Scientist: How does a small helical protein grip a surface where oily phenylalanines and prolines lie among polar groups that must give up water to meet it? That is the problem posed by our target, an EthD domain-containing protein from Coleophoma.

Target: MPATVTLIYPLPTDTNAKPFDFTYYAEKHMPMVYEYWSSVGMTGYKVTKLEADSGYSTLCTLEWESAAAFRTAHSNQDVSTKIFGDIPNFSTVSPGIFVVGEVVASK

Starting 68-residue minibinder: QESLAEELFRVYKENSGVSEEEAEKMLESVKDNEDLLHMLFSLIYAILKKSNEEKAEKFYKKFGKYFQ

This is the structural model for those sequences.
């Protein structure tokens, strides 16, 4: 069953904090993620800039062959450290939502 | 007894530049989410590796077994 992994970054509480760096995320971070994970079951991704009044800056949806493929890929600690250790390069806050789900319909 | 989430949160707060308010918001998000806890572990380890490799290895030895 295809799966999604959903990450959502909140807007920082500190109004003086740097905003989410979409240029770095789209041009550096996500290509690196795809390079590591495309061979182990990640099939695509989408990055969405959320409307400011939502309380969130960024939605990232990762597409996976299965939830099991994601969990196996996530268990590779060397890779996970590189991927999630990159967060400070584009965000002053960590994701507030990180969920794995089964795709029940798509078009 | 302090949970794994509370222990990781304390280490994150001590070793990151986050405000108390941001750290408390984060703890609430991660309490019952094993995937977020694993992400937090990876983030802390990466932070420590950049600043103090000895601290990073001590951290990994203490907490790494929970994320195999």
């Amino acid at each position: 069953m295809p799966a999604t992994v959903t990450l959502i970054y909140p807007l920082p509480t500190d109004t003086n904090a740097k905003p989410f760096d979409f240029t770095y995320y789209a041009e550096k971070h996500m290509p690196m993620v795809y390079e590591y994970w495309s061979s182990v079951g990640m099939t695509g991704y989408k990055v969405t800039k959320l409307e400011a009044d939502s309380g969130y800056s960024t939605l990232c949806t990762l597409e996976w062959e299965s939830a099991a493929a994601f969990r196996t890929a996530h268990s590779n600690q060397d890779v996970s450290t590189k991927i999630f250790g990159d967060i400070p390069n584009f965000s002053t806050v960590s994701p507030g939502i990180f969920v794995v789900g089964e795709v029940v319909a798509s078009k | 007894q302090e949970s794994l989430a509370e222990e990781l949160f304390r280490v994150y707060k001590e070793n990151s530049g986050v405000s108390e308010e941001e750290a408390e918001k984060m703890l609430e998000s991660v309490k019952d989410n094993e995937d977020l806890l694993h992400m937090l572990f990876s983030l802390i380890y990466a932070i420590l590796k950049k600043s103090n490799e000895e601290k990073a290895e001590k951290f990994y030895k203490k907490f790494g077994k929970y994320f195999q």

Colleague: Every structure and binding outcome here is a computer prediction, not a measurement. Each mutant is built on the baseline, the best binder so far, and compared with it.

Scientist: What does methionine 39 to isoleucine do, in the binder's third helix?

Colleague: Predicted binding is reduced. Both side chains touch target Phe84, Pro95 and Phe98, but binder Ser42 loses its hydrogen bond to target Gln77, and helix 2 loses some packing. The branched isoleucine may seat the binder differently.

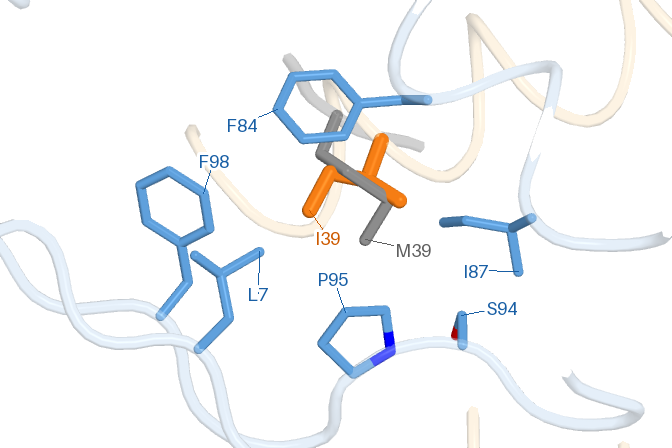
Methionine 39 to isoleucine near target Phe84, Pro95 and Phe98, with the old side chain gray, the new one orange and target residues blue. These views use one predicted model apiece and draw its polar contacts as dashes; the discussion ignores those that don't recur across predictions.

Scientist: And aspartate 35 to valine, methionine 39 to phenylalanine and leucine 43 to lysine, along that helix?

Colleague: Predicted affinity decreases sharply, and the binder cannot be placed reliably. In the baseline, Asp35 forms a salt bridge with target Arg71, and Leu43 rests on target Pro88. Losing the charge pair, crowding position 39 or burying lysine could each be responsible.

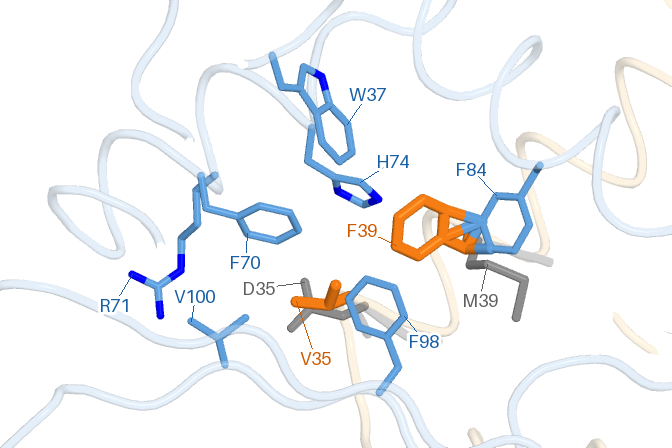
Methionine 39 to phenylalanine and aspartate 35 to valine, with target Arg71, Phe84 and Phe98.

Scientist: What about leucine 36 to arginine with serine 42 to alanine?

Colleague: This is expected to be a much weaker binder, with no dependable bound structure. Arginine brings charge to where leucine covers target Pro95 and Phe98, and alanine lacks the hydroxyl that bonds to target Gln77. Either could be costly.

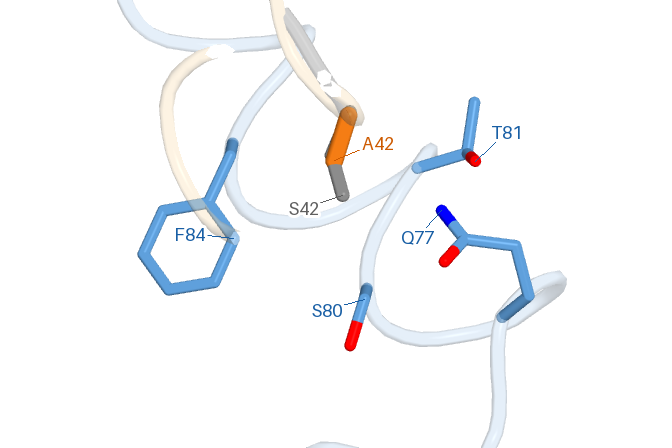
Serine 42 to alanine, laid onto the earlier pose beside target Gln77, Ser80, Thr81 and Phe84.

Scientist: Phenylalanine 41 to threonine, also in helix 3?

Colleague: The modelled interaction gets weaker. Phenylalanine lies against target Gln77, whereas threonine makes no lasting contact. Binder His38 and Ser42 lose their hydrogen bonds to that glutamine, although binder Tyr60 gains one. In this baseline, the ring may help position Gln77.

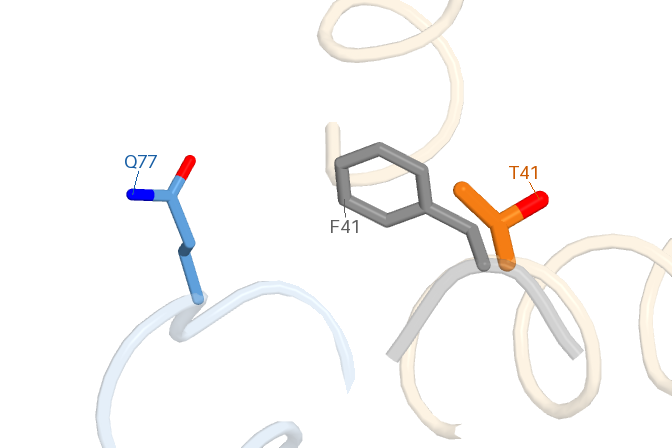
Phenylalanine 41 to threonine beside target Gln77.

Scientist: Suppose we combine aspartate 35 to glutamate, histidine 38 to glutamine, serine 42 to threonine and lysine 50 to alanine.

Colleague: Predicted affinity is far lower, and the binder docks differently. Glu35 keeps the salt bridge, but Gln38 loses histidine's contacts with target His74 and Gln77, and Thr42 moves onto that His74. Position 50 only grazes target Gly85 either way. No single replacement can be blamed.

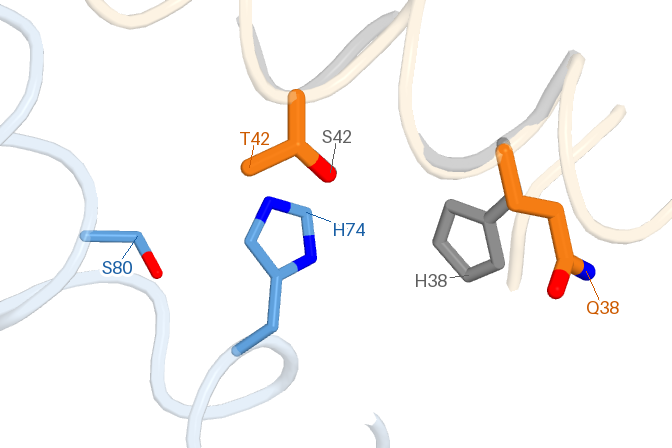
Serine 42 to threonine and histidine 38 to glutamine near target His74 and Ser80, with the old binder laid onto the new pose.

Scientist: How about serine 29 to lysine, in helix 2, with histidine 38 to phenylalanine?

Colleague: Predicted binding is greatly reduced, leaving the docking uncertain. Phenylalanine cannot reproduce histidine's hydrogen bond to target Gln77, which may matter, though lysine also replaces a small residue lying against target Gly96.

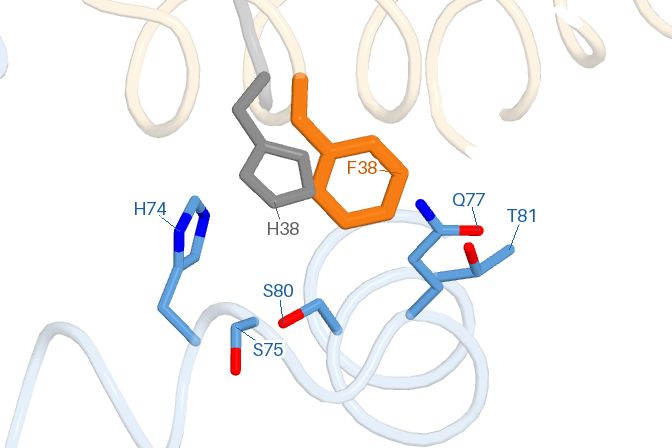
Histidine 38 to phenylalanine near target His74, Gln77 and Ser80.

Scientist: Glutamate 22 to aspartate, in helix 2, with methionine 39 to arginine?

Colleague: The modelled interaction gets much weaker, and no trustworthy arrangement emerges. Aspartate shortens a side chain that bonds to target Thr13. I suspect the arginine more, since its charge would face target Phe84, Pro95 and Phe98.

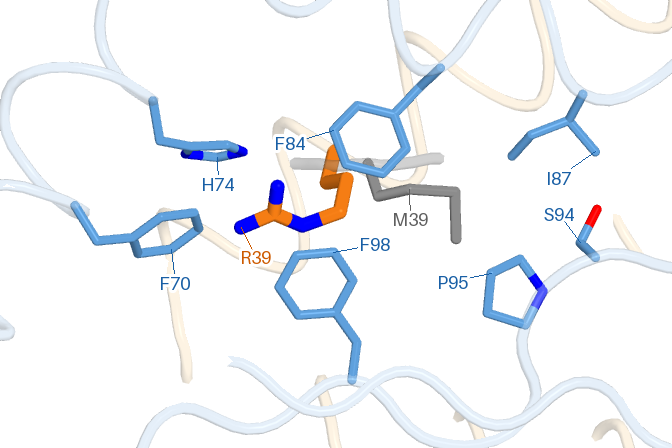
Methionine 39 to arginine among target Phe84, Pro95 and Phe98.

Scientist: What follows from tyrosine 45 to phenylalanine and, near the binder's end, phenylalanine 67 to lysine?

Colleague: Predicted affinity is much lower. Position 45 still meets target Thr81, and Lys67 brushes target Ser75 and Gln77, where phenylalanine has no persistent contact. Binder Ser29 and Tyr60 lose their packing, but these modest changes hardly explain so large a drop.

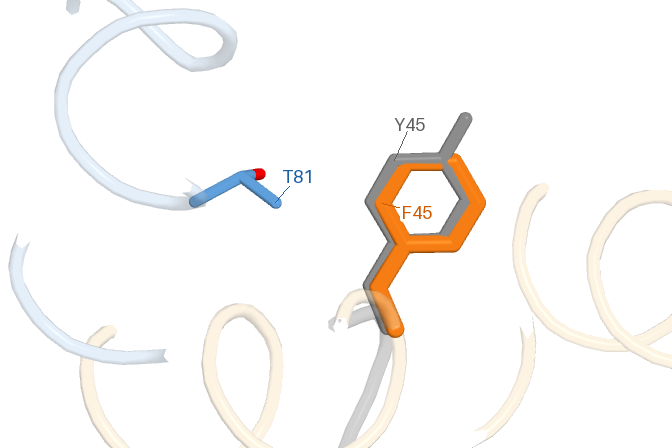
Tyrosine 45 to phenylalanine beside target Thr81.

Scientist: And glutamate 7 to glutamine, in helix 1, with glutamate 21 to lysine, in helix 2?

Colleague: Predicted binding is improved, and this becomes the baseline. The contacts don't explain it: neither new residue holds onto the target, and Glu21's packing against target Thr13 disappears. Less negative charge near target Asp14 is one possibility.

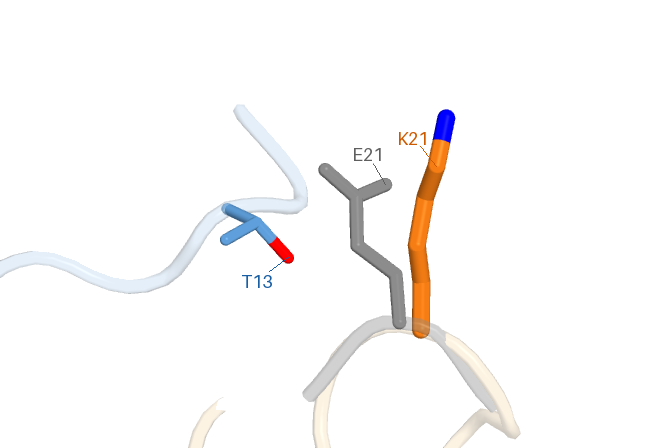
Glutamate 21 to lysine near target Thr13.

Scientist: What of glutamate 22 to serine, lysine 25 to tyrosine, aspartate 35 to tyrosine and histidine 38 to glutamine?

Colleague: Predicted affinity decreases steeply. Positions 22 and 25 largely let go of target Thr13. Tyr35 spreads over target Phe70, Arg71, Phe98 and Val100 but forfeits the salt bridge, while Gln38 bonds to target His74 instead of Gln77. The added packing apparently cannot repay the lost polar contacts.

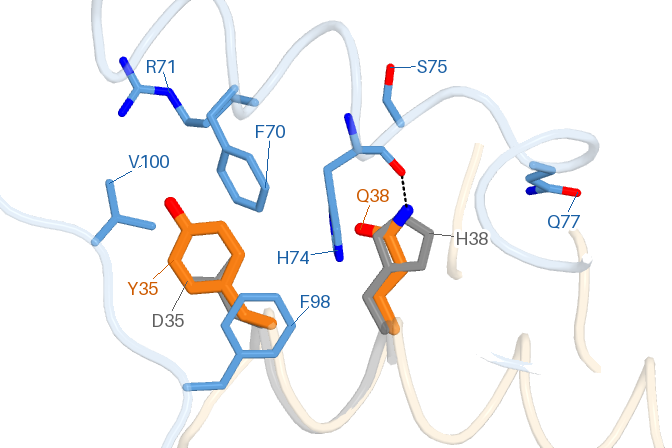
Aspartate 35 to tyrosine and histidine 38 to glutamine, with target Arg71, His74, Gln77 and Phe98.

Scientist: Glutamate 22 to alanine, lysine 25 to glutamine and serine 42 to aspartate?

Colleague: That mutant is expected to be a far weaker binder. Gln25 gains hydrogen bonds to the target backbone at Leu11 and Thr13, and Asp42 bonds to target Gln77 and Ser80, but Ala22 loses glutamate's bonds to target Thr13. That loss, or a carboxylate against target Phe84, may outweigh the gains.

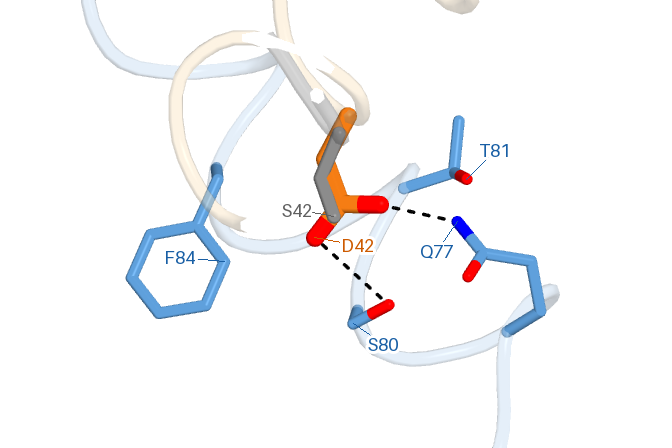
Serine 42 to aspartate among target Gln77, Ser80, Thr81 and Phe84.

Scientist: Within helix 2, what about glutamate 24 to arginine and serine 29 to asparagine?

Colleague: Predicted binding is essentially unchanged, so the baseline stays. Neither residue at 24 engages the target, and asparagine lies against target Gly96 as serine does.

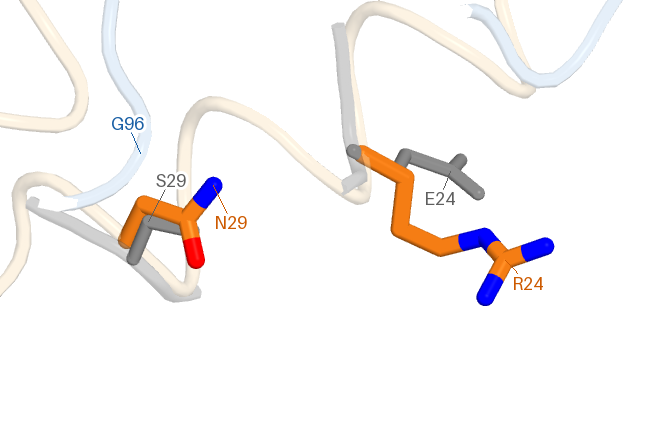
Serine 29 to asparagine and glutamate 24 to arginine, with target Gly96.

Scientist: And glutamate 22 to isoleucine with serine 29 to glutamine?

Colleague: The modelled interaction gets far weaker, and the binder shifts. Ile22 leaves target Thr13 for Pro10, Tyr56 and Gly96, while Gln29 moves to target Ile97. New bonds form to the target backbone at Ser94 and Pro95, but binder Asn33 and Asp35 release target Phe98. Glutamate's hydrogen bonds may help keep the binder aligned.

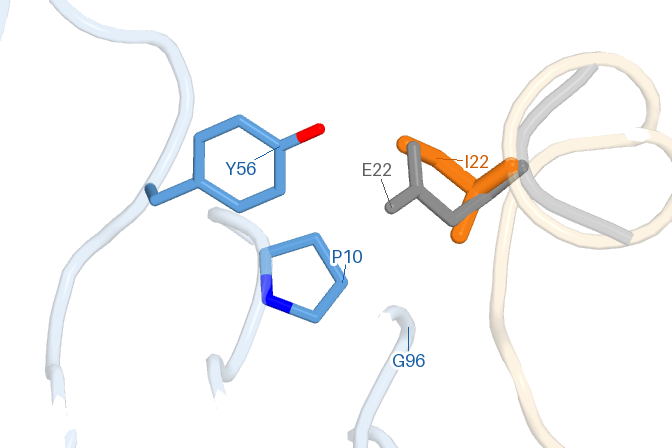
Glutamate 22 to isoleucine near target Pro10, Tyr56 and Gly96, with the old binder laid onto the new pose.

Scientist: Glutamate 22 to leucine with leucine 43 to asparagine?

Colleague: Predicted affinity is far lower, with no credible placement. Leucine's side chain cannot hydrogen-bond to target Thr13, and asparagine offers a polar amide to the target's nonpolar Pro88. Both look like mismatches, though their effects cannot be separated.

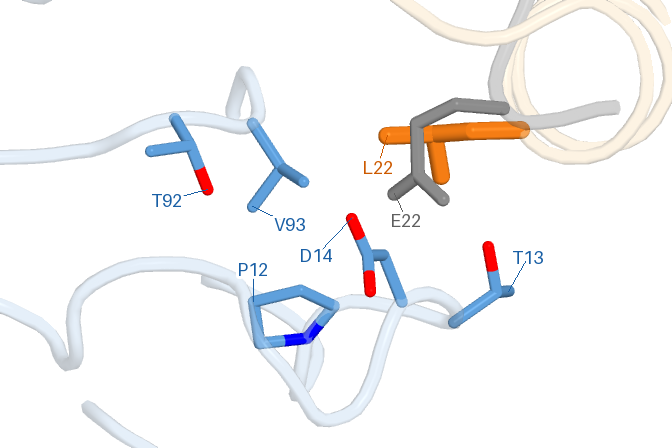
Glutamate 22 to leucine, laid onto the earlier pose near target Pro12, Thr13 and Asp14.

Scientist: What happens with serine 29 to arginine, methionine 39 to isoleucine, serine 42 to histidine and leucine 43 to methionine?

Colleague: Predicted affinity increases, and all four enter the baseline. Arg29 reaches target Pro10 as well as Gly96, His42 lies against and bonds to target Thr81, and Met43 extends from target Pro88 to Ile87 and Ser94. Binder Tyr12 and Ser19 gain hydrogen bonds, while binder Asn33 loses one and Phe41 and Tyr60 leave target Gln77. Ile39, unfavorable alone, still meets target Phe84, Pro95 and Phe98. Its new neighbors may suit it or simply outweigh its cost.

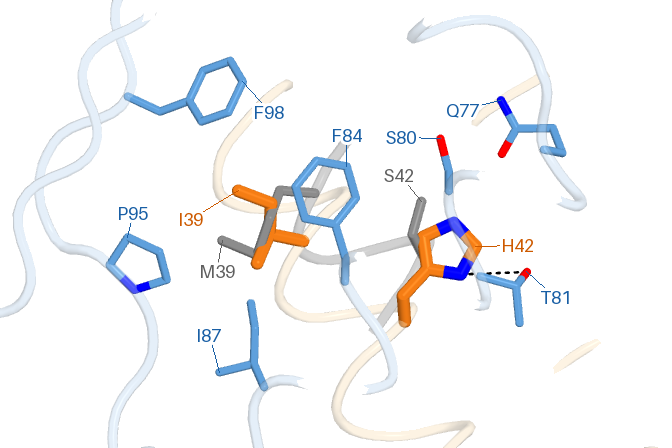
Methionine 39 to isoleucine and serine 42 to histidine, with target Thr81, Phe84, Pro95 and Phe98.

Scientist: Phenylalanine 9 to valine, in helix 1?

Colleague: The modelled interaction gets stronger, so valine is kept. Neither residue has a stable target contact. Binder Lys21 now touches target Thr13, while binder Glu22 and Met26 lose some packing. The effect is presumably indirect, perhaps through how the helices fit together.

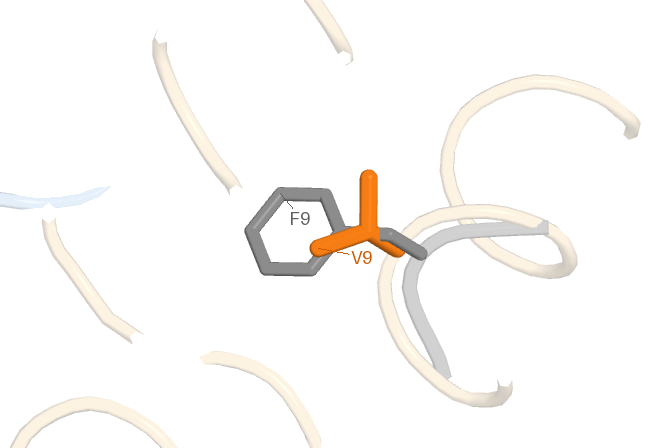
Phenylalanine 9 to valine, with no target residue near enough to draw.

Scientist: Lysine 25 to glutamate, in helix 2?

Colleague: Predicted binding is about the same, and the baseline stands. Glutamate only skims target Thr13, where lysine rests against it, and binder Glu22 gains contact with target Asp14. The sign of the charge here seems to matter little.

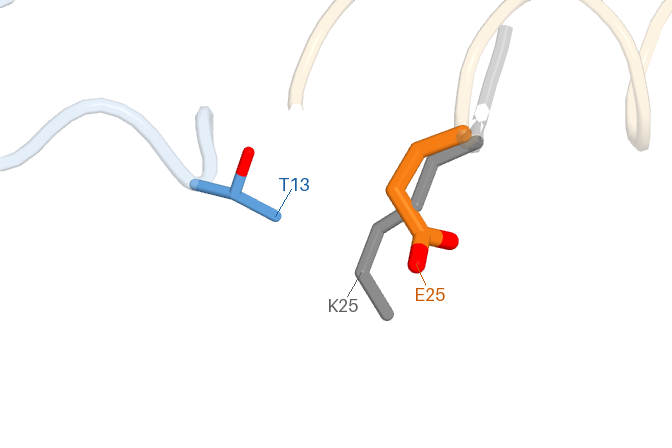
Lysine 25 to glutamate beside target Thr13.

Scientist: And glutamate 22 to aspartate, lysine 25 to glutamate and phenylalanine 41 to alanine?

Colleague: Predicted affinity is higher, and all three are kept. Asp22 preserves glutamate's hydrogen bonds to target Thr13 and the backbone of Thr13 and Asp14, but its charge no longer sits close to Asp14's. That may ease repulsion, although binder Ser19 loses its bonds to that aspartate. Glu25 again skims target Thr13. Phe41 has already left the interface, which may be why shrinking it is now tolerated. None of the three can take sole credit.

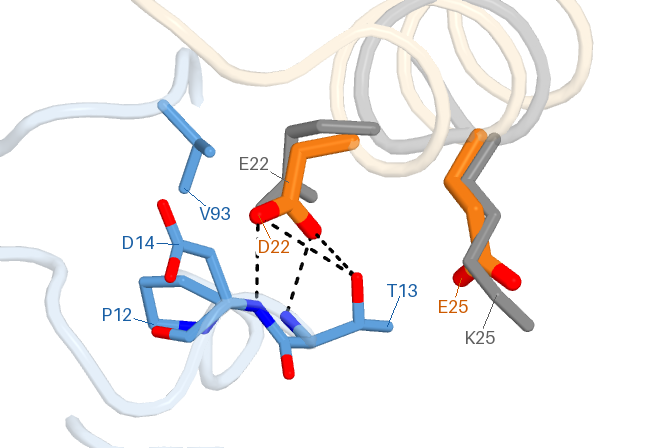
Glutamate 22 to aspartate and lysine 25 to glutamate, with target Pro12, Thr13, Asp14 and Val93.

Scientist: Which design comes out best overall?

Colleague: That one, which is expected to be a much stronger binder than the start. It carries Gln7, Val9, Lys21, Asp22, Glu25, Arg29, Ile39, Ala41, His42 and Met43.

Final sequence: QESLAEQLVRVYKENSGVSEKDAEEMLERVKDNEDLLHILAHMIYAILKKSNEEKAEKFYKKFGKYFQ

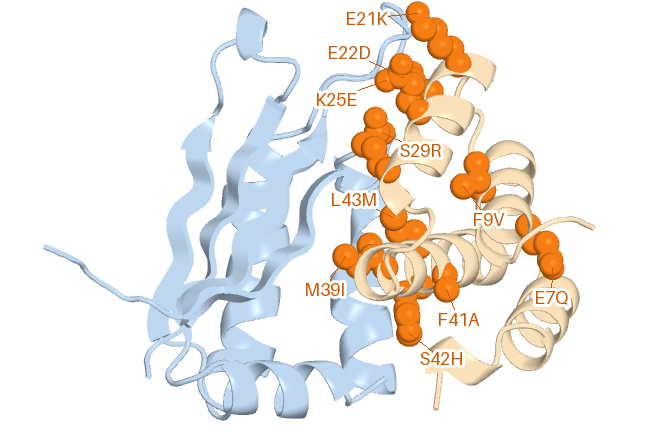
The final complex, with the target pale blue, the binder pale orange and side chains that differ from the start as orange spheres.

Scientist: So what does this target want from a binder?

Colleague: The predictions favor a nonpolar stripe on helix 3, with Leu36, Ile39 and Met43 covering target Phe84, Ile87, Pro88, Pro95 and Phe98. Polar partners border it: binder Asp35 pairs with target Arg71, and His38 and His42 combine ring packing with hydrogen bonds to target Gln77 and Thr81. On helix 2, they favor a short acidic hydrogen-bond acceptor at 22 for the target's Thr13 loop, and they accommodate a long arginine at 29 across target Pro10 and Gly96.

They disfavor charged or strongly polar residues in the stripe, loss of the carboxylate at 22 or 35, and replacement of His38. Those warnings come from combined replacements, so each is an inference. Context matters too: isoleucine at 39 lowers predicted affinity alone, yet belongs to the best design once its neighbors change.